The target was a sensor of blue light using FAD from Pseudoalteromonas, possibly a single domain of that protein.

Target sequence: MITGLVYLSEATTFFDELDLNCLLINAANTNQKHSITGFLYFKNSQFVQYIEGPANTLDELFLKIKSDKRHRVKMVIDQIELDSRLFPEWSMAYFASPDDSESFGGQIFLNMTRFISDYDMTQGAKKNALINLLGTVKQLNHA

Starting minibinder sequence: EEIDLKDEAEANRFFETAARVLAGAKDGKAELEDIELPGVDIFIYIDPEDPDHKYVLEMPTKDGKKSKVTRHPRKR

Predicted starting complex, target first:
Amino acid sequence: MITGLVYLSEATTFFDELDLNCLLINAANTNQKHSITGFLYFKNSQFVQYIEGPANTLDELFLKIKSDKRHRVKMVIDQIELDSRLFPEWSMAYFASPDDSESFGGQIFLNMTRFISDYDMTQGAKKNALINLLGTVKQLNHA
Amino acid sequence: EEIDLKDEAEANRFFETAARVLAGAKDGKAELEDIELPGVDIFIYIDPEDPDHKYVLEMPTKDGKKSKVTRHPRKR
Repeated sequence: MITGLVYLSEATTFFDELDLNCLLINAANTNQKHSITGFLYFKNSQFVQYIEGPANTLDELFLKIKSDKRHRVKMVIDQIELDSRLFPEWSMAYFASPDDSESFGGQIFLNMTRFISDYDMTQGAKKNALINLLGTVKQLNHA
Repeated sequence: EEIDLKDEAEANRFFETAARVLAGAKDGKAELEDIELPGVDIFIYIDPEDPDHKYVLEMPTKDGKKSKVTRHPRKR
């Protein structure tokens, strides 16, 4: 019923701080209306995003995300089965710009997701690795 | 010595360890280092349960290269 999805993408256009804030506000509003929670991180022209919610809603949202010409999706791991939401209070958290010290969890998540994306392992193994990393992100932001 | 993560059991153990190390880094309790080189980004960390070794993760920044992880004796 509730599933999760992670994707990694490269921006095709320049995003300044205003662009990112607008993207975040729109995403937060949309996610709240559709019972989707998660987070987004952007650095060095790369996005990583985790979203969770009702499976059909999540699939429909990702189709729109994938078709957005402002980026190209490089990797997606979907259908992450969840007993409960990992980030139930976050309509869309943003782990800030490059100068935000609170983005440590986001930066680590992006780098480890890059490692996983380019490693020759099964999709099941990649999914398990991402679940462990998501738990780390949750821990880092709970403190 | 290169670590092969194609075995799901080995991969699960490795990423559980990595998650634990990353969780400690916020408090300064984890020994973590990152290095940017031409064509590759490198993470180096110490697993507290394997203190005589360090783990070196290589993440390519150029097309067609693969990530890898190696385990090295620690200088003592």

All structures and binding outcomes below were predicted by computer, and none was measured.

## Variant 1: position 34

D to I at position 34, in the binder's first strand, left the modelled interface about level with the starting design. D34 had only grazed target Q107, and the isoleucine found no lasting partner. Binder L5 also lost touch with target F115, at no evident cost. The starting design remained the incumbent, the best so far and the basis for the next variant.

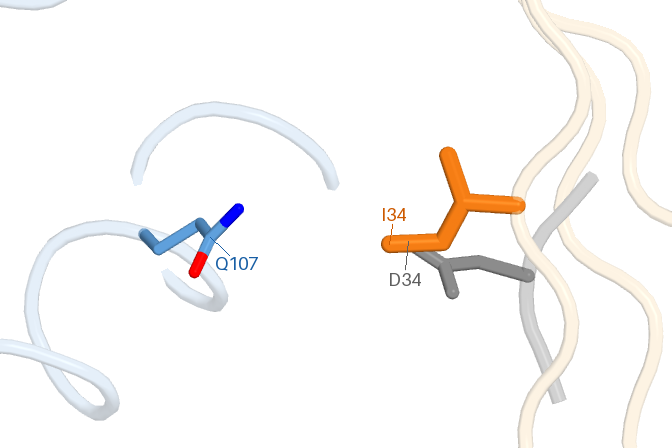
D to I at position 34 is shown near target Q107, with the old side chain gray, the new one orange and target residues blue. Each close-up shows one of several predicted models, with close polar atoms joined by dashes; the discussion ignores those that don't recur across predictions.

## Variant 2: position 22

L to M at position 22, in the binder's first helix, made no appreciable difference to predicted binding. The leucine had rested against target I108 and T136; methionine kept I108 and exchanged T136 for M112. One hydrophobic arrangement seemed to serve as well as the other, and the incumbent stayed.

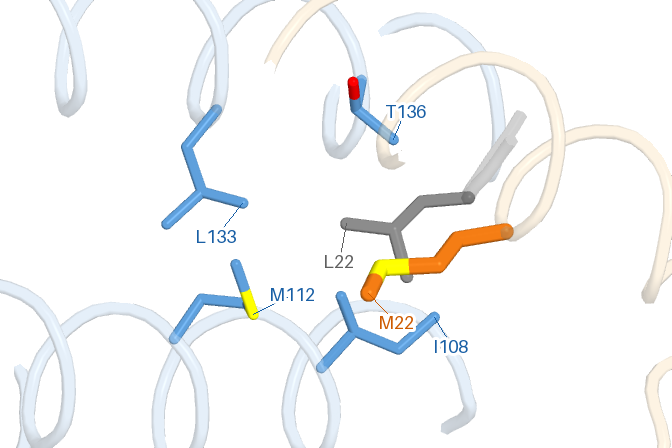
L to M at position 22 is shown with target I108, M112, L133 and T136.

## Variant 3: position 16

E to H at position 16, in the same helix, was computed to be neutral. The glutamate had brushed target N132, while histidine made no persistent contact. Removing this peripheral charge apparently mattered little, and the substitution was not kept.

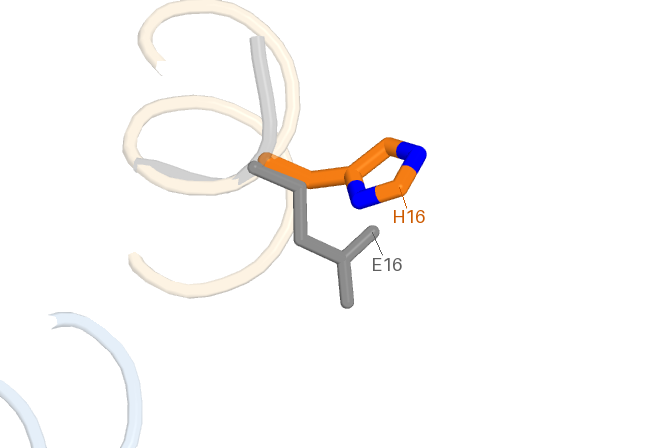
E to H at position 16 is shown with the old binder laid onto the new pose and no target residue close enough to draw.

## Variant 4: position 8

With E to Y at position 8, the binder was about as likely to bind as before, by the model. Neither side chain engaged the target from this part of the first helix. Binder K6 gained a hydrogen bond to the backbone of target D120, but the incumbent held.

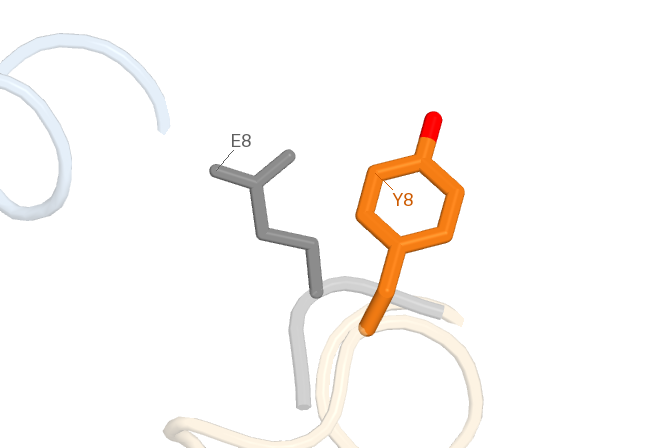
E to Y at position 8 is shown with the old binder laid onto the new pose and no target residue within drawing range.

## Variant 5: position 22

The modelled interface held steady after L to N at position 22. Asparagine retained target I108 but not T136. Elsewhere, binder K26 lost its hydrogen bond to the backbone of target L140, and binder L57 parted from target M112. A polar amide beside hydrophobic residues often carries a cost, so this position appeared tolerant. The leucine was retained.

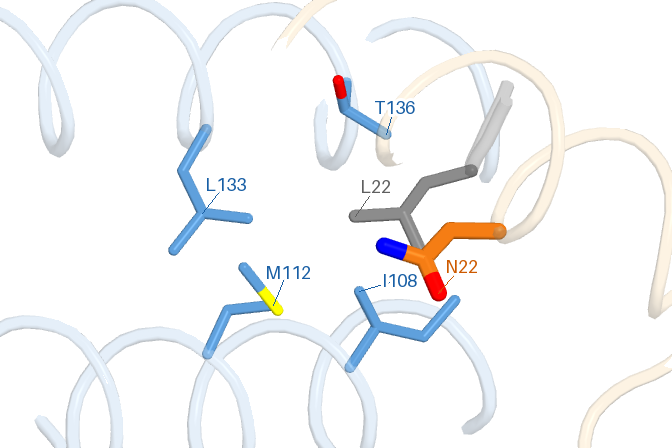
L to N at position 22 is shown with target I108, M112, L133 and T136.

## Variant 6: positions 19 and 41

A to S at position 19, together with D to I at position 41, was computed to be unfavorable. In the first helix, serine turned alanine's faint contact with target T136 into closer packing. In the second strand, D41 had formed a salt bridge with target R114, whereas the uncharged isoleucine had no steady partner. The broken charge pair was the likelier cause, although this variant could not separate the substitutions. Both were dropped.

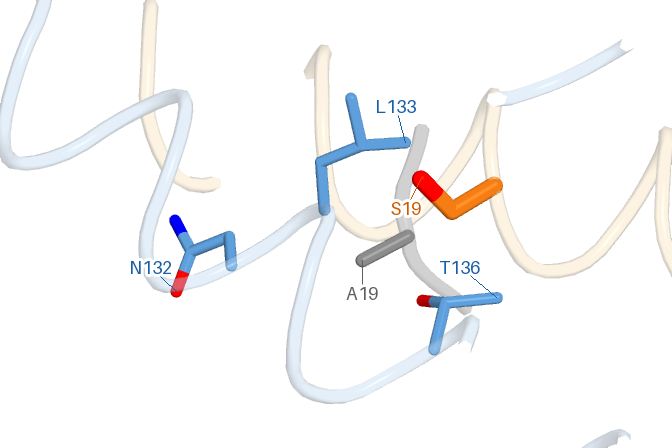
A to S at position 19 is shown with target N132, L133 and T136.

## Variant 7: position 15

F to V at position 15 left predicted binding essentially unchanged. From the first helix, phenylalanine had reached target F115, I116, M121 and A129; the smaller valine met only A129 and N132. The contacts did not explain why giving up so much hydrophobic surface was tolerated. The incumbent kept F15.

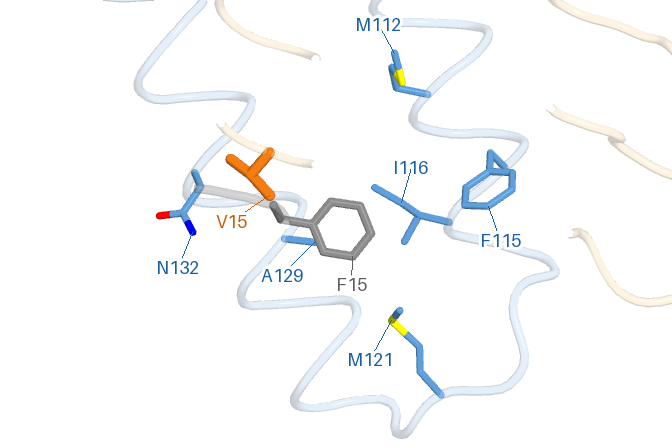
F to V at position 15 is shown with target M112, F115, I116, M121, A129 and N132.

## Variant 8: position 16

E to R at position 16 had no clear effect on the modelled interface. Like histidine, arginine gave up the light touch on target N132 and gained no lasting contact. Tolerance of a charge reversal suggested that this side chain lay outside the working interface. The incumbent was unchanged.

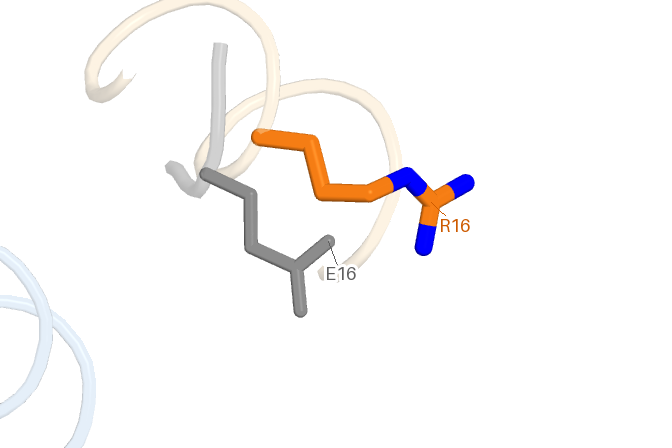
E to R at position 16 is shown with the old binder laid onto the new pose and no target residue near enough to draw.

## Variant 9: positions 8 and 15

Combining E to H at position 8 with F to Y at position 15 made the binder less likely to bind, by the model. Position 8 still stayed clear of the target. Of phenylalanine's partners, tyrosine kept only target A129. Binder M59 gained a backbone hydrogen bond to target R114, but binder S67 lost both its hydrogen bond to the target F115 backbone and its packing with Y119.

Since valine had shed the same partners harmlessly, those losses at position 15 were an insufficient explanation. The added hydroxyl may have suited the hydrophobic patch poorly and shifted the binder, though neither substitution was isolated. The pair was discarded.

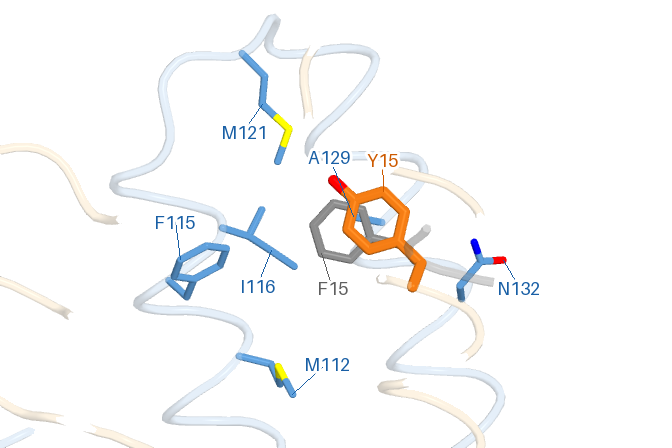
F to Y at position 15 is shown with target M112, F115, I116, M121, A129 and N132.

## Variant 10: positions 19 and 59

The modelled interface improved with A to S at position 19 and M to I at position 59. Where alanine had scarcely reached target T136, serine lay against it and formed a hydrogen bond, a natural pairing for small hydroxyl side chains. In the third strand, isoleucine preserved methionine's contacts with target N111 and F115 and added R114. Binder L32 also settled against target F104.

Either substitution, or both, could have supplied the gain. The presence of S19 here also strengthened the suspicion that losing D41 had hurt variant 6. This variant became the incumbent.

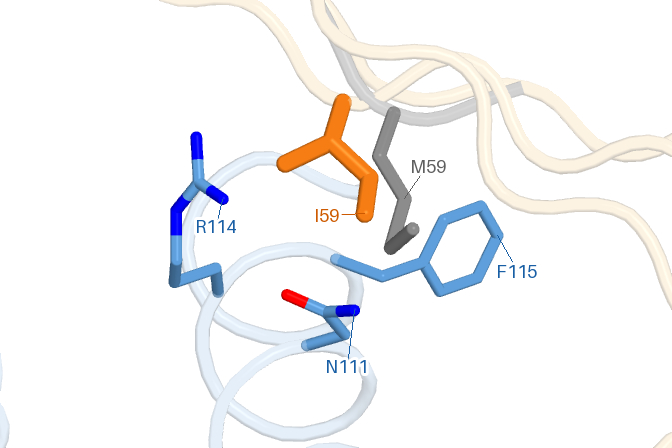
M to I at position 59 is shown with target N111, R114 and F115.

## Variant 11: positions 36 and 68

E to Q at position 36, paired with K to R at position 68, was computed to be strongly unfavorable. E36, in the first strand, had lightly touched target N44, and K68, in the fourth, had skimmed target F115 and Y119. The variant could not be placed reliably on the target, so there were no new contacts to read. Such faint original contacts did not account for so large a decline after chemically mild changes. Neither was kept.

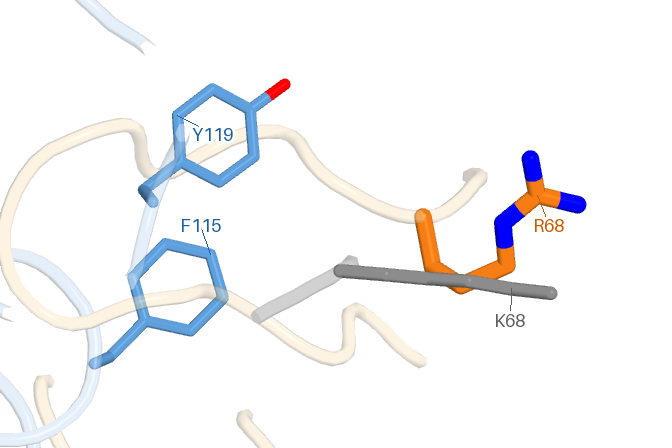
K to R at position 68 is shown near target F115 and Y119, with the variant laid onto the earlier design's pose.

## Variant 12: position 45

Y to I at position 45, in the second strand, made the binder more likely to bind, by the model. Tyrosine had pressed against target M112, which isoleucine only just reached, and binder F43 now met M112 instead. Binder S19 lost its packing with target T136, and binder L22 lost target G105 and L140. The smaller side chain may have eased crowding around M112, but the contacts alone did not explain the gain. I45 was carried forward in the new incumbent.

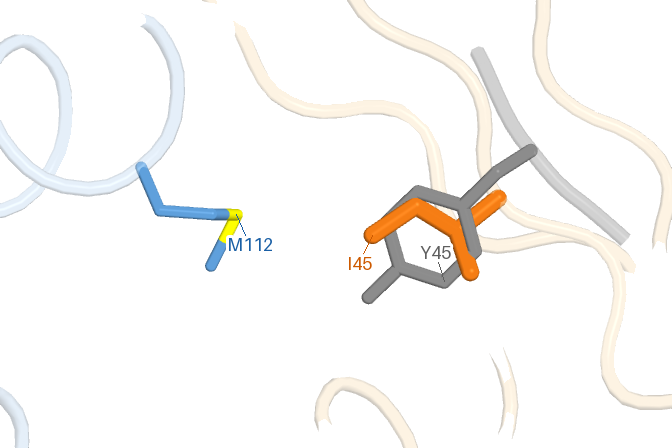
Y to I at position 45 is shown with target M112.

## Variant 13: position 22

L to F at position 22 was neutral in the prediction. The ring kept leucine's partners, target I108 and T136, and spread to G105, F109, L133, V137 and L140. Binder F14 gained target F115 and binder F43 gained target I108, while F43 and L57 both lost target M112. As with methionine and asparagine, the model seemed indifferent to the side chain here, despite the broader contact. The incumbent stood.

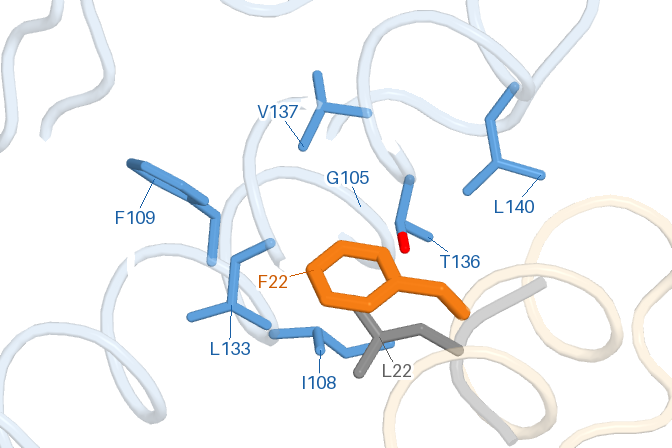
L to F at position 22 is shown with target G105, I108, F109, L133, T136, V137 and L140.

## Variant 14: position 57

The modelled interface deteriorated sharply after L to V at position 57, in the third strand. Leucine had spanned target M112 and F115, whereas the shorter valine reached only F115. Binder D34 also lost a hydrogen bond to target N111. Variants 5 and 13 had survived losing the contact between L57 and M112, so leucine's bulk and shape may have mattered more broadly, perhaps in seating the strands against the target helix. L57 was retained.

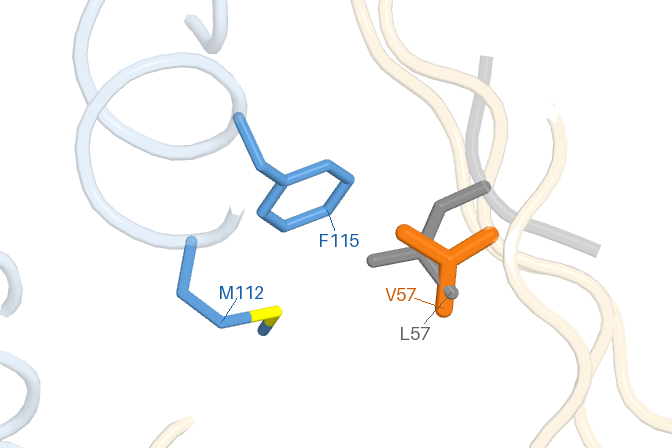
L to V at position 57 is shown with target M112 and F115.

## Variant 15: position 23

A to L at position 23, in the first helix, was computed to be favorable. Alanine had fallen just short of packing with target T136, Q139 and L140, and leucine fitted against all of them, plausibly filling a gap with nonpolar surface. Binder F14 gained target F115, A18 gained target M112, and K6 formed a hydrogen bond to the target D120 backbone, while F43 released M112. This variant took over as the incumbent.

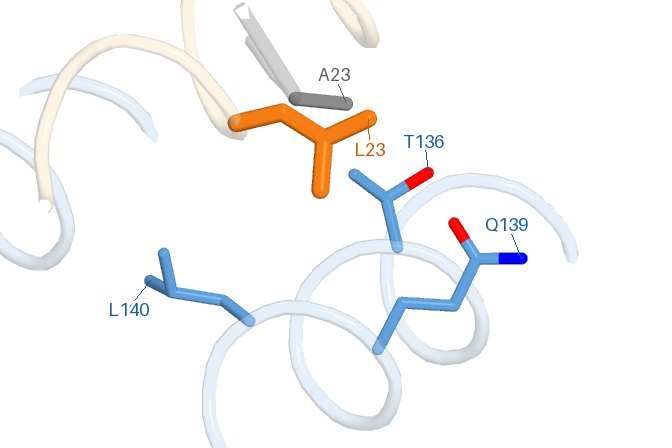
A to L at position 23 is shown with target T136, Q139 and L140.

## Variant 16: positions 41 and 57

With D to F at position 41 and L to S at position 57, the binder was far less likely to bind, by the model. D41 had paired with target R114, and L57 had leaned on target F115; the variant yielded no dependable binding arrangement. Removing the charge and shrinking the hydrophobic side chain each echoed an earlier setback, but their shares could not be separated. The incumbent remained.

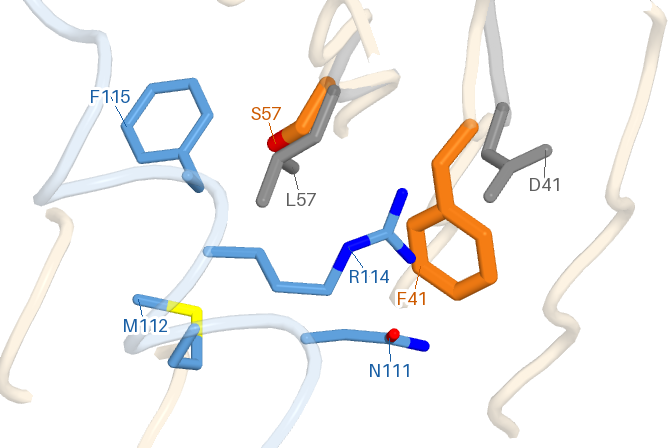
D to F at position 41 and L to S at position 57 are shown with target N111, M112, R114 and F115, with the variant laid onto the earlier design's pose.

## Variant 17: position 43

F to K at position 43, in the second strand, caused a large deterioration of the modelled interface. Phenylalanine had covered target I108 and N111, and with lysine the binder's position became uncertain. A flexible, charged side chain was probably a poor replacement for a ring beside I108, and may also have disturbed the binder's own packing. F43 stayed.

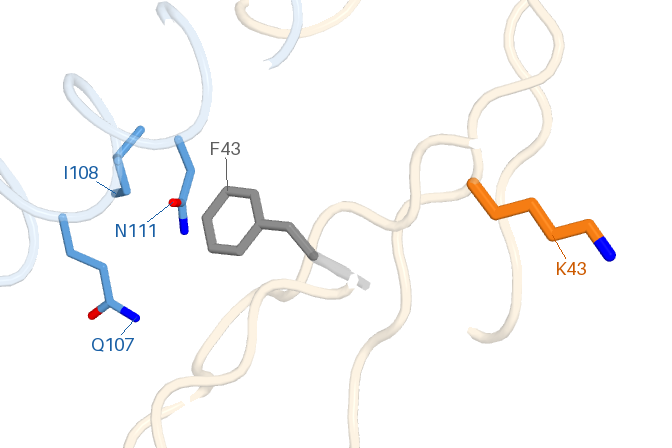
F to K at position 43 is shown with target Q107, I108 and N111, with the variant laid onto the earlier design's pose.

## Variant 18: position 30

A to F at position 30, in a binder loop, was computed to be unfavorable. Alanine had grazed target F104 and I108. The ring lay firmly against I108, but binder L32 lost that same residue, and binder K6 and K26 lost their hydrogen bonds to the backbones of target D120 and A143, respectively. The added bulk may have displaced L32 and nudged the whole binder. The substitution was not adopted.

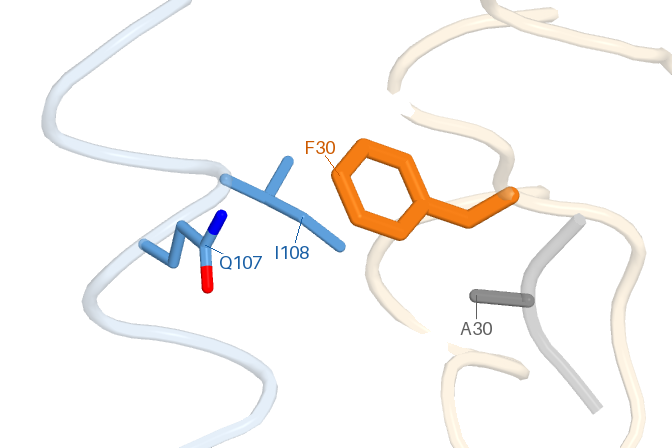
A to F at position 30 is shown with target Q107 and I108, with the old binder laid onto the new pose.

## The resulting design

Variant 15 was the best overall and was far more likely to bind than the starting design, by the model, with a confidently predicted interface. It carried A to S at position 19, A to L at position 23, Y to I at position 45 and M to I at position 59.

Final sequence: EEIDLKDEAEANRFFETASRVLLGAKDGKAELEDIELPGVDIFIIIDPEDPDHKYVLEIPTKDGKKSKVTRHPRKR

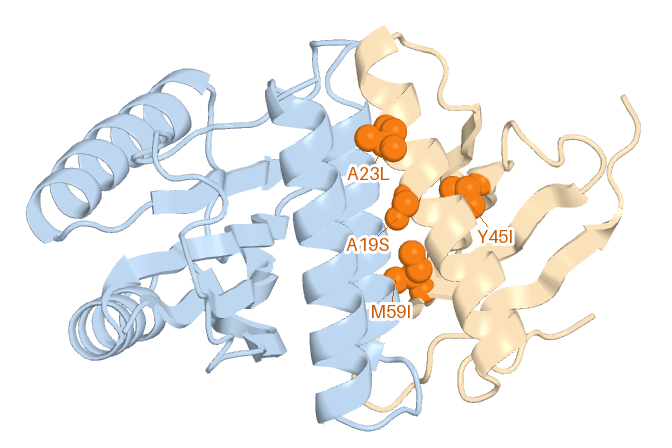
The whole final complex is shown with the target pale blue, the binder pale orange and side chains that differ from the start as orange spheres.

## What the predictions favored

The predictions favored hydrophobic cover for the target helix bearing I108, N111, M112 and F115, with an aromatic ring at binder position 43 and leucine at 57. The best design also had isoleucine at 59 and an acid at 41 opposite target R114, though neither was tested alone. Against target T136, Q139 and L140, leucine at 23 was preferred to alanine, beside a hydrogen-bonding serine at 19. Binder I3, L5, K6 and S67 secured the target's D118 to D120 loop with hydrogen bonds involving backbone atoms.

More contact was not reliably better: position 45 favored isoleucine over tyrosine, position 22 accepted varied side chains, and single substitutions at 8, 16 and 34 were neutral. The predictions argued against lysine at 43, a shorter side chain at 57 and a bulky ring at 30. From paired substitutions only, they also cautioned against removing the acid at 41, placing tyrosine at 15, and changing E36 and K68 together.